# Designing a minibinder for an NYN domain-containing protein

The target is an NYN domain-containing protein from Actinomycetota.

Target sequence: MKAVVVDGYNLVHSQPRLKAALREGHEQAREALIKELSPLASPGRYDLLMVVFDAAGSSQLEPAVENRLGIIVVYTRRGQSADAFIEAAVKHLVTEAEVEVSTSDRAVRDVCAGFGARPLDPSTLLELGEEASSDISREIQDMKKDNRSPLEDRVSKEVRHLLDEMRYH

Starting minibinder: MSEEEEIKKIKKKIKKVLKEMEKNGYPIDEEIRKKIIEMMKNPKKLMKLYLVLLVKLILLEIN

Every structure and every effect on binding described here is a computed prediction rather than a measurement.

## The helical face and its loops

Do I32M and K45A together impair binding? No, predicted binding is left intact. The binder's Ile32, in helix 2, rests on target Met166, while its Lys45, in helix 3, touches target Val155 and forms a salt bridge with Glu158. Neither replacement keeps a steady contact, so these interactions appear dispensable. The starting design remains the current lead.

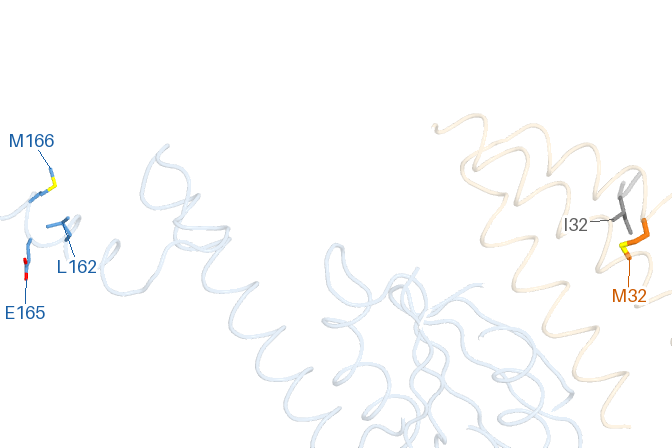
I32M beside target Leu162, Glu165 and Met166, with the old side chain gray, the new one orange and target residues blue. These views use one predicted model apiece and draw its polar contacts as dashes; only those that persist from model to model count as bonds in the text.

Is binding preserved with Y26L, Y50T and I62Q? No, it is predicted to drop sharply. In the current lead, loop residue Tyr26 hydrogen-bonds to the target backbone at Met166 and Arg167, Tyr50 grazes target Glu96, and Ile62 lies against target Gln80 and Phe85. Leucine lacks tyrosine's hydroxyl and glutamine is more polar than isoleucine, but this candidate cannot be placed reliably, so the cause is uncertain.

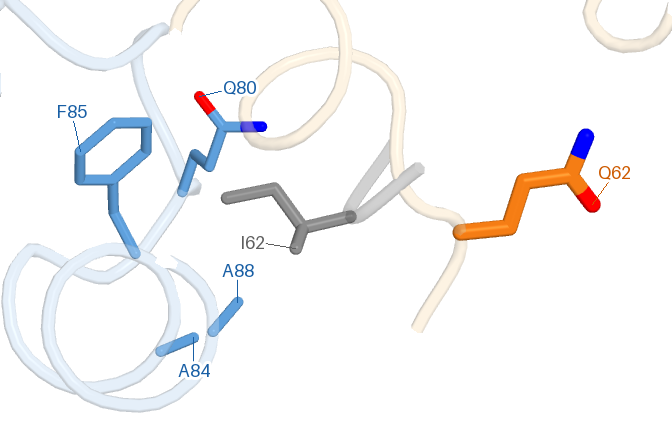
I62Q overlaid on the earlier design's pose, near target Gln80, Ala84, Phe85 and Ala88.

How does L59I change predicted affinity? It holds steady. At this helix 3 position, isoleucine keeps leucine's contacts with target Pro63 and Phe85, adding Tyr168 and a backbone hydrogen bond to Gln80. The two hydrophobic isomers seem interchangeable, and leucine stays.

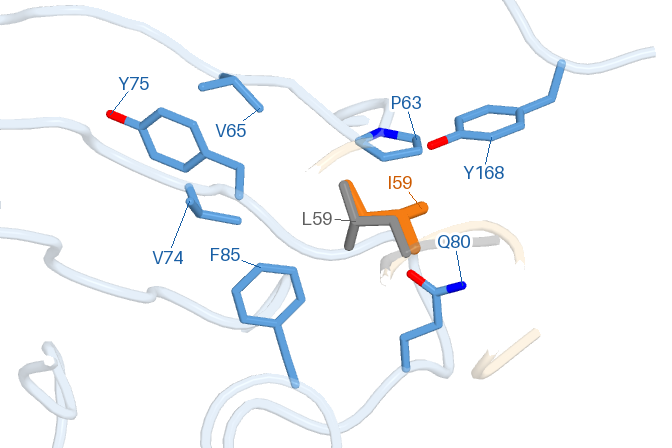
L59I among target Pro63, Gln80, Phe85 and Tyr168.

Is the K45W candidate a poorer binder than the current lead? No, it is predicted to be equivalent. Tryptophan trades the salt bridge to target Glu158 for packing against Val155 and Glu158. Since alanine is tolerated too, the charge seems unimportant in this pose. The current lead is unchanged.

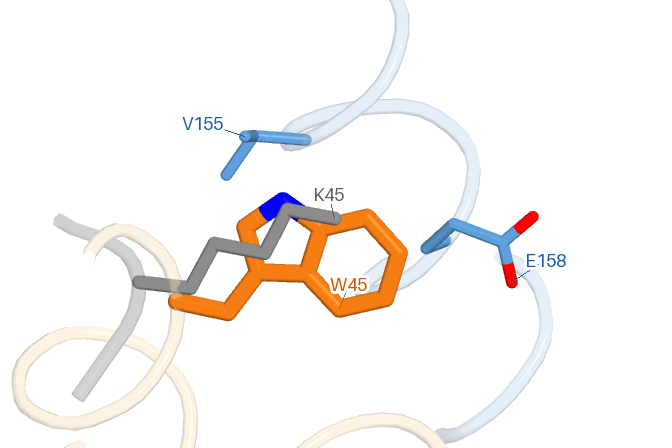
K45W next to target Val155 and Glu158.

## Around the target's Phe85, strands and N-terminus

Do K35V and I62M impair binding? No, they improve predicted binding, and both carry forward. In helix 2, Val35 gives up a salt bridge with target Glu165 and settles against His161 and Leu162. In the binder's tail, Met62 keeps target Gln80 and Phe85, reaches Ala84 and adds a backbone hydrogen bond to Gln80. Flexible methionine may fit this surface better, though either substitution could be responsible.

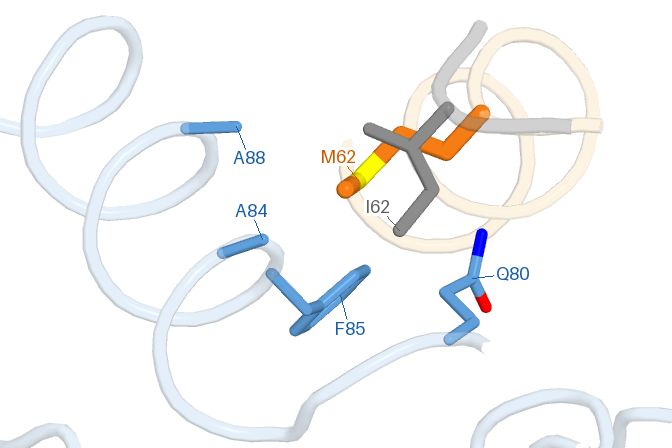
I62M beside target Gln80, Ala84, Phe85 and Ala88.

Is binding preserved with L59Y? No, predicted binding is reduced. Tyrosine still meets target Pro63, Val74 and Phe85, and hydrogen-bonds to the backbone of Ala64 and Tyr75. Elsewhere, however, binder Asp29 and Ile32 lose touch with target His169, which may outweigh the local gain. Leucine stays.

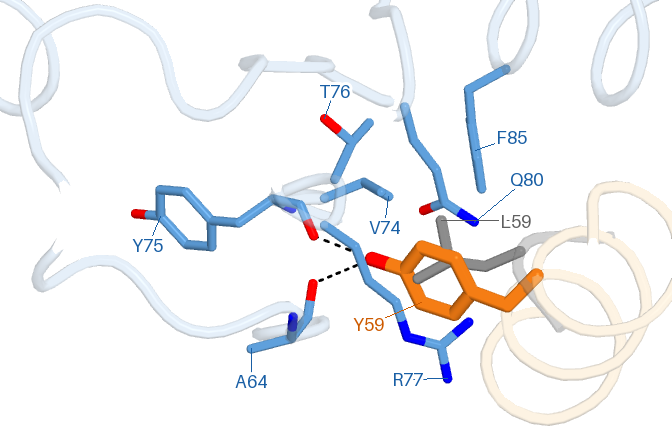
L59Y near target Ala64, Val74, Tyr75 and Phe85.

What does V52W do to predicted affinity? It falls. The binder's Val52, in helix 3, fits among target Ile72, Val159 and Leu163. Tryptophan reaches Val65 and Glu66 but leaves Val159, and binder Asp29 again loses target His169. The large ring may be too bulky to sit here without disturbing other contacts.

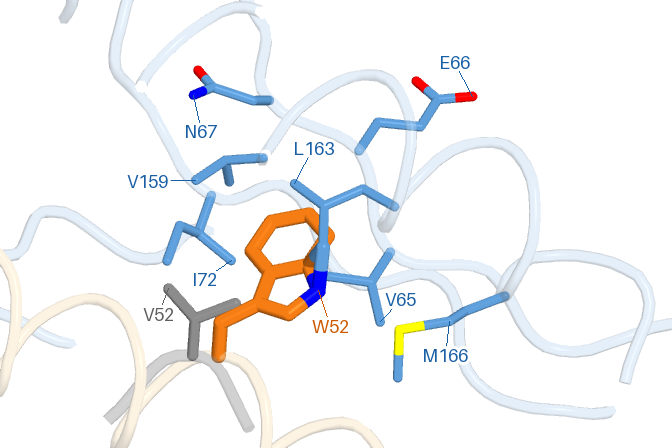
V52W among target Val65, Glu66, Ile72, Val159 and Leu163.

Is the M47R candidate a poorer binder? No, it is predicted to be better and becomes the current lead. Old and new side chains both lean from helix 3 onto target Met1, so the contacts do not explain the gain. A positive charge may suit the target's nearby acidic residues.

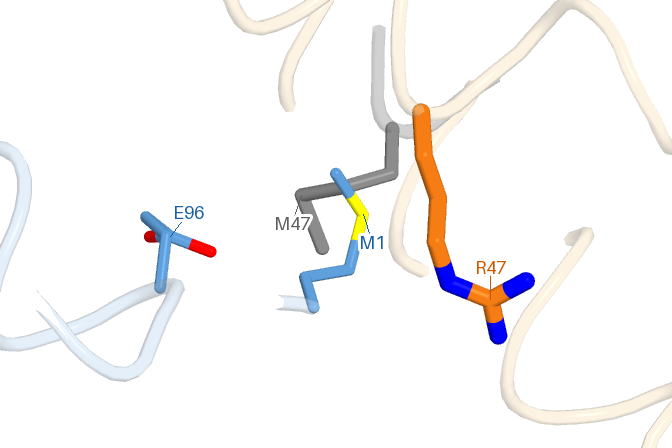
M47R with target Met1 and Glu96.

Does L59Y impair binding now that Arg47 is in the binder? No, this time it improves predicted binding and is kept. The ring covers target Pro63, Ala64, Val65, Val74 and Phe85, again with hydrogen bonds to the backbone of Ala64 and Tyr75. Here the contacts with target His169 survive, which may explain why the same substitution fares differently.

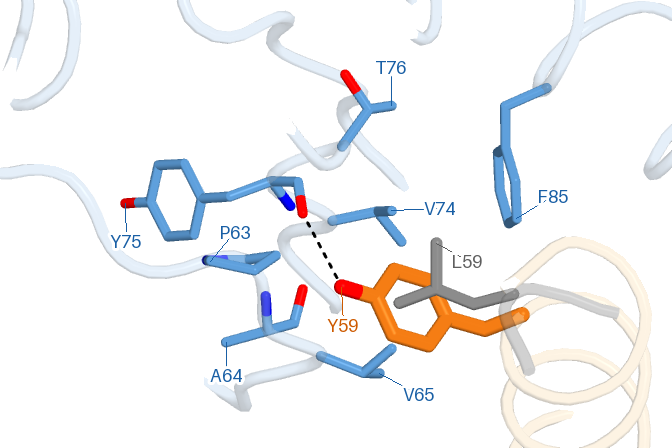
L59Y against target Pro63, Ala64, Val65, Val74, Tyr75 and Phe85.

## Around the target's His92, Glu96 and C-terminal helix

Is binding preserved with Y50L? No, it is predicted to weaken. The binder's Tyr50, in helix 3, now touches target Met1 and hydrogen-bonds to Glu96. Leucine keeps only the packing against Glu96, suggesting that the ring and hydroxyl are useful in this particular pose.

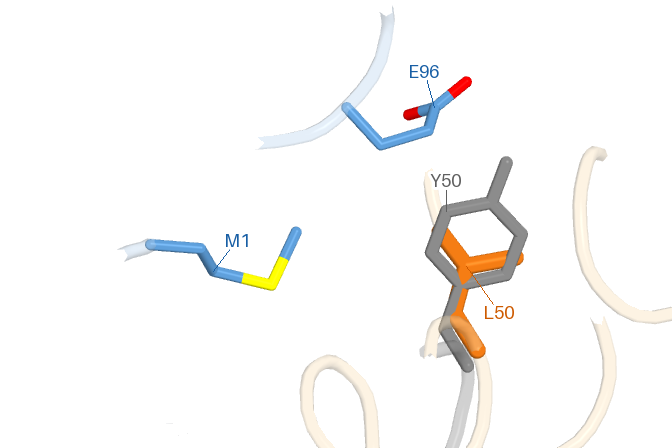
Y50L beside target Met1 and Glu96.

How does predicted affinity respond to P27L, L54H and Y59R? It falls steeply. The binder's His54 gains a hydrogen bond to target His92, but its Leu27 only brushes target His169 and the pose moves. Arg59 abandons most of tyrosine's hydrophobic contacts and brings a positive charge close to target Arg77. Repulsion is a plausible contributor, though it is not tested alone.

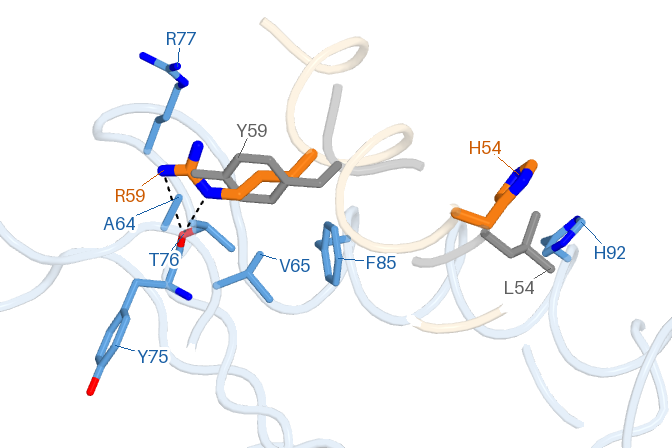
Y59R and L54H near target Ala64, Tyr75, Arg77 and His92.

Is the candidate with D29V, I32L and M62H a poorer binder? Yes, it is predicted to be far poorer. Valine cannot make the loop's hydrogen bond to target His169, Leu32 slides to target Glu158 and Leu162, and His62 loses target Ala84 and Phe85. The binder shifts, perhaps because separate anchoring points loosen together.

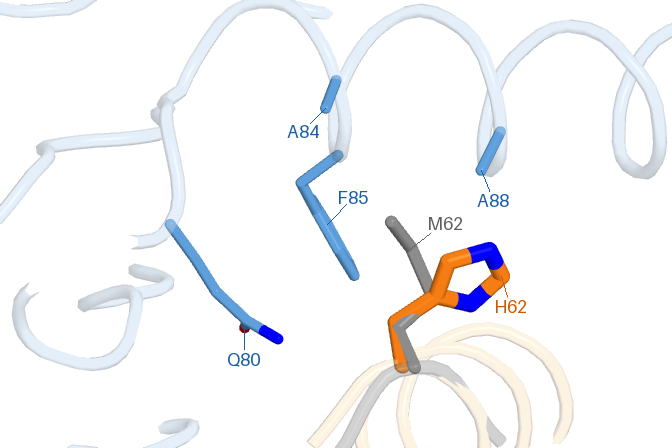
M62H beside target Gln80, Ala84, Phe85 and Ala88.

Does K48Y impair binding? Yes, predicted binding is impaired. This helix 3 tyrosine keeps lysine's contacts and adds packing on target Asn67, Gly70 and Ile72. Meanwhile, binder Tyr50 loses target Met1 and its hydrogen bond to Glu96, and binder Ile36 leaves target Leu162. Accommodating the ring may cost more than it earns.

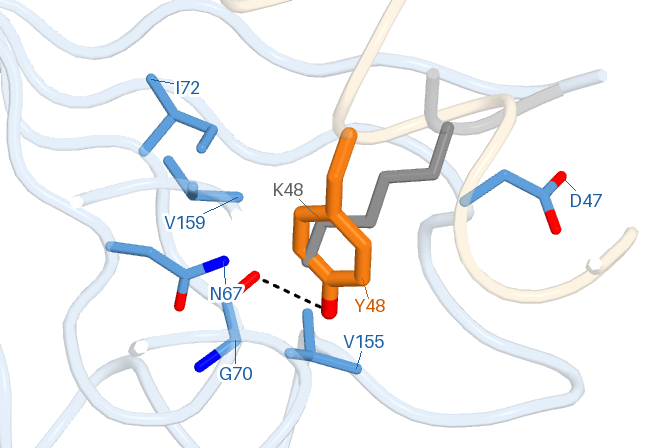
K48Y among target Asn67, Gly70, Ile72, Val155 and Val159.

## Along the binder's helices 2 and 3 and their flanking loops

Is binding preserved with R47L, Y59S and N63I? No, predicted binding is greatly reduced. The binder's Leu47 loses target Asp47, and its terminal Ile63 gives up a hydrogen bond to target Arg77. Of tyrosine's target partners, little Ser59 retains only Phe85. Lost packing and lost polar contacts probably both contribute.

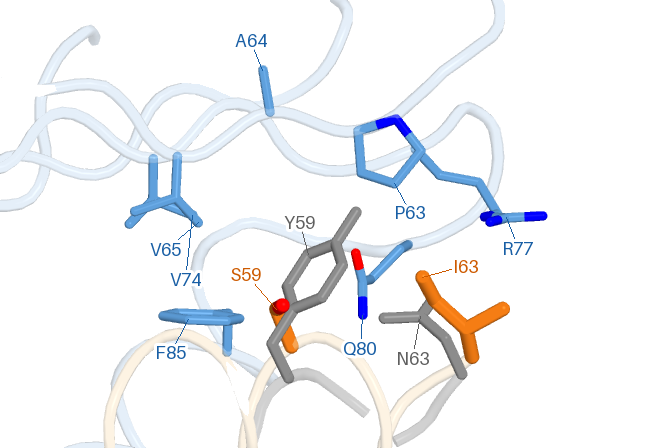
Y59S and N63I near target Pro63, Val74, Arg77 and Phe85.

What happens to predicted affinity with L49F, L51F and E61D? It drops a long way. Along helix 3, Phe49 leans on target Leu162, Asp61 hydrogen-bonds to target His92, and Phe51 loses target Asp47. Binder Lys48, Val52 and Lys56 also part from target Gly70, Ile72 and Val65, respectively. The added rings may wedge the helix away from the strands, but the effects cannot be separated.

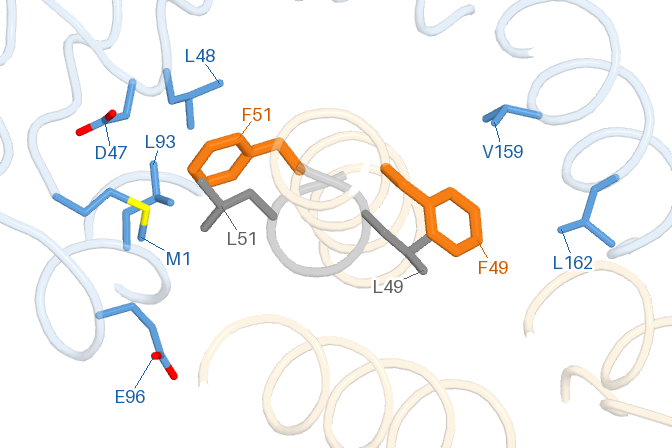
L51F and L49F with target Met1, Asp47, Leu48 and Leu162.

Is the E31K candidate a poorer binder than the current lead? No, it is modelled as equivalent and is not adopted. Either side chain at this helix 2 position only skims target Glu165, which may be why reversing the charge matters so little.

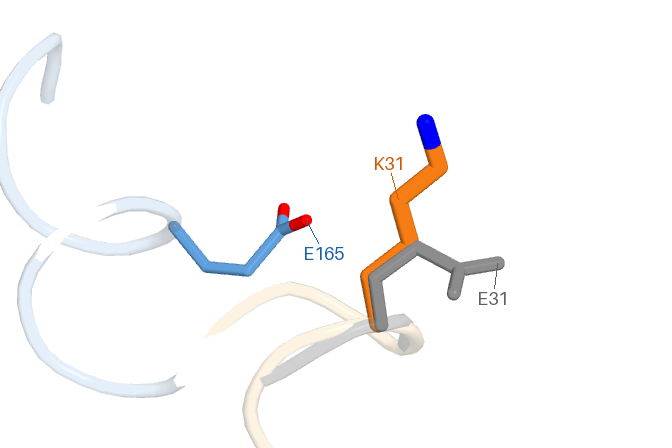
E31K near target Glu165.

Do M39L, Y50L and I58A impair binding? No, they improve predicted binding, and the candidate becomes the current lead. Each site actually sheds target contacts: Leu39 leaves Glu158, Leu50 keeps only packing on Glu96, and Ala58 retains Ala89 while losing Phe85, Ala88 and His92.

The binder resettles, however, bringing its Lys45 to target Glu152 and its Lys48 to target Ser42 and Asp47. Smaller side chains may let helix 3 sit differently, making Y50L tolerable where alone it is harmful. No single substitution can take the credit.

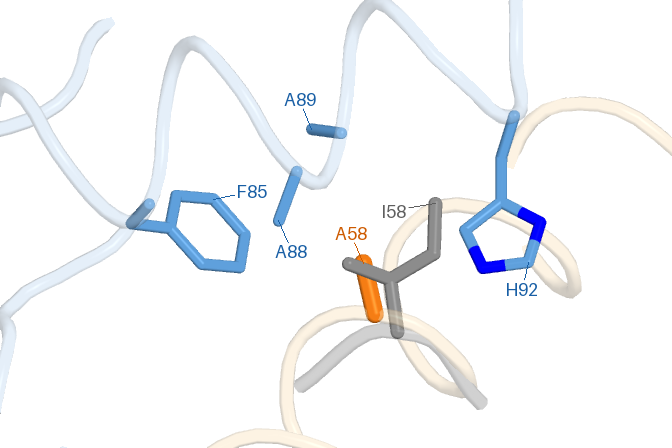
I58A facing target Phe85, Ala88, Ala89 and His92.

Is binding preserved with Y26M? No, predicted binding is reduced. Methionine still rests on target Met166 but loses the hydrogen bond to its backbone, and binder Val52 parts from target Ile72. Hydrophobic contact alone appears insufficient in this loop, and tyrosine stays.

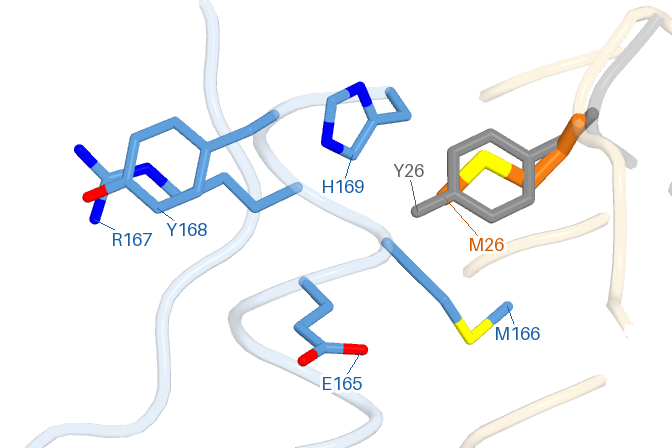
Y26M beside target Met166, Arg167 and His169.

## The whole interface

The best design carries K35V, M39L, M47R, Y50L, I58A, L59Y and I62M. Its interface is confidently modelled, and it is predicted to bind far better than the start.

Final sequence: MSEEEEIKKIKKKIKKVLKEMEKNGYPIDEEIRKVIIELMKNPKKLRKLLLVLLVKLAYLEMN

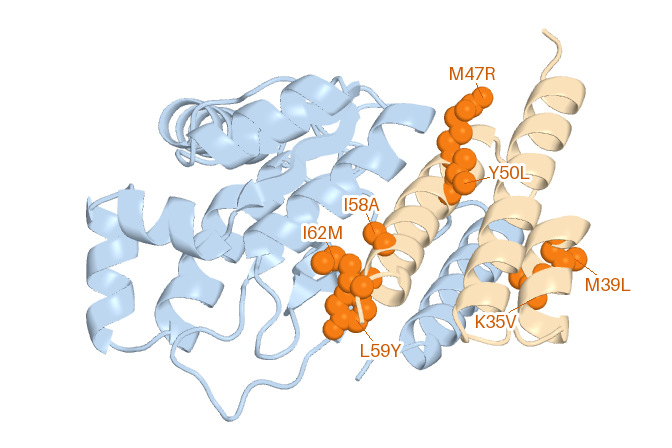
The final complex, with the target pale blue, the binder pale orange and side chains that differ from the start as orange spheres.

The predictions favor a hydrophobic face on helix 3, with binder Leu51, Val52 and Val55 meeting target Leu48, Met50, Ile72 and Leu93. They also favor tyrosines that both pack and hydrogen-bond to the target backbone: Tyr26 at target Met166, and Tyr59 at target Ala64 and Tyr75. Tyr59 helps only once the binder has Arg47, itself a gain. Flexible Met62 near target Phe85 and small Ala58 opposite target Ala89 belong to favored combinations, without separate evidence for either. In the final pose, binder lysines add salt bridges, Lys13 to target Glu96 and Lys45 to target Glu152.

The predictions disfavor bulky aromatics at binder positions 48 and 52 and the loss of Tyr26. With less certainty, since these come in groups, they also discourage phenylalanine at 49 and 51, arginine or serine at 59, and polar side chains at 62.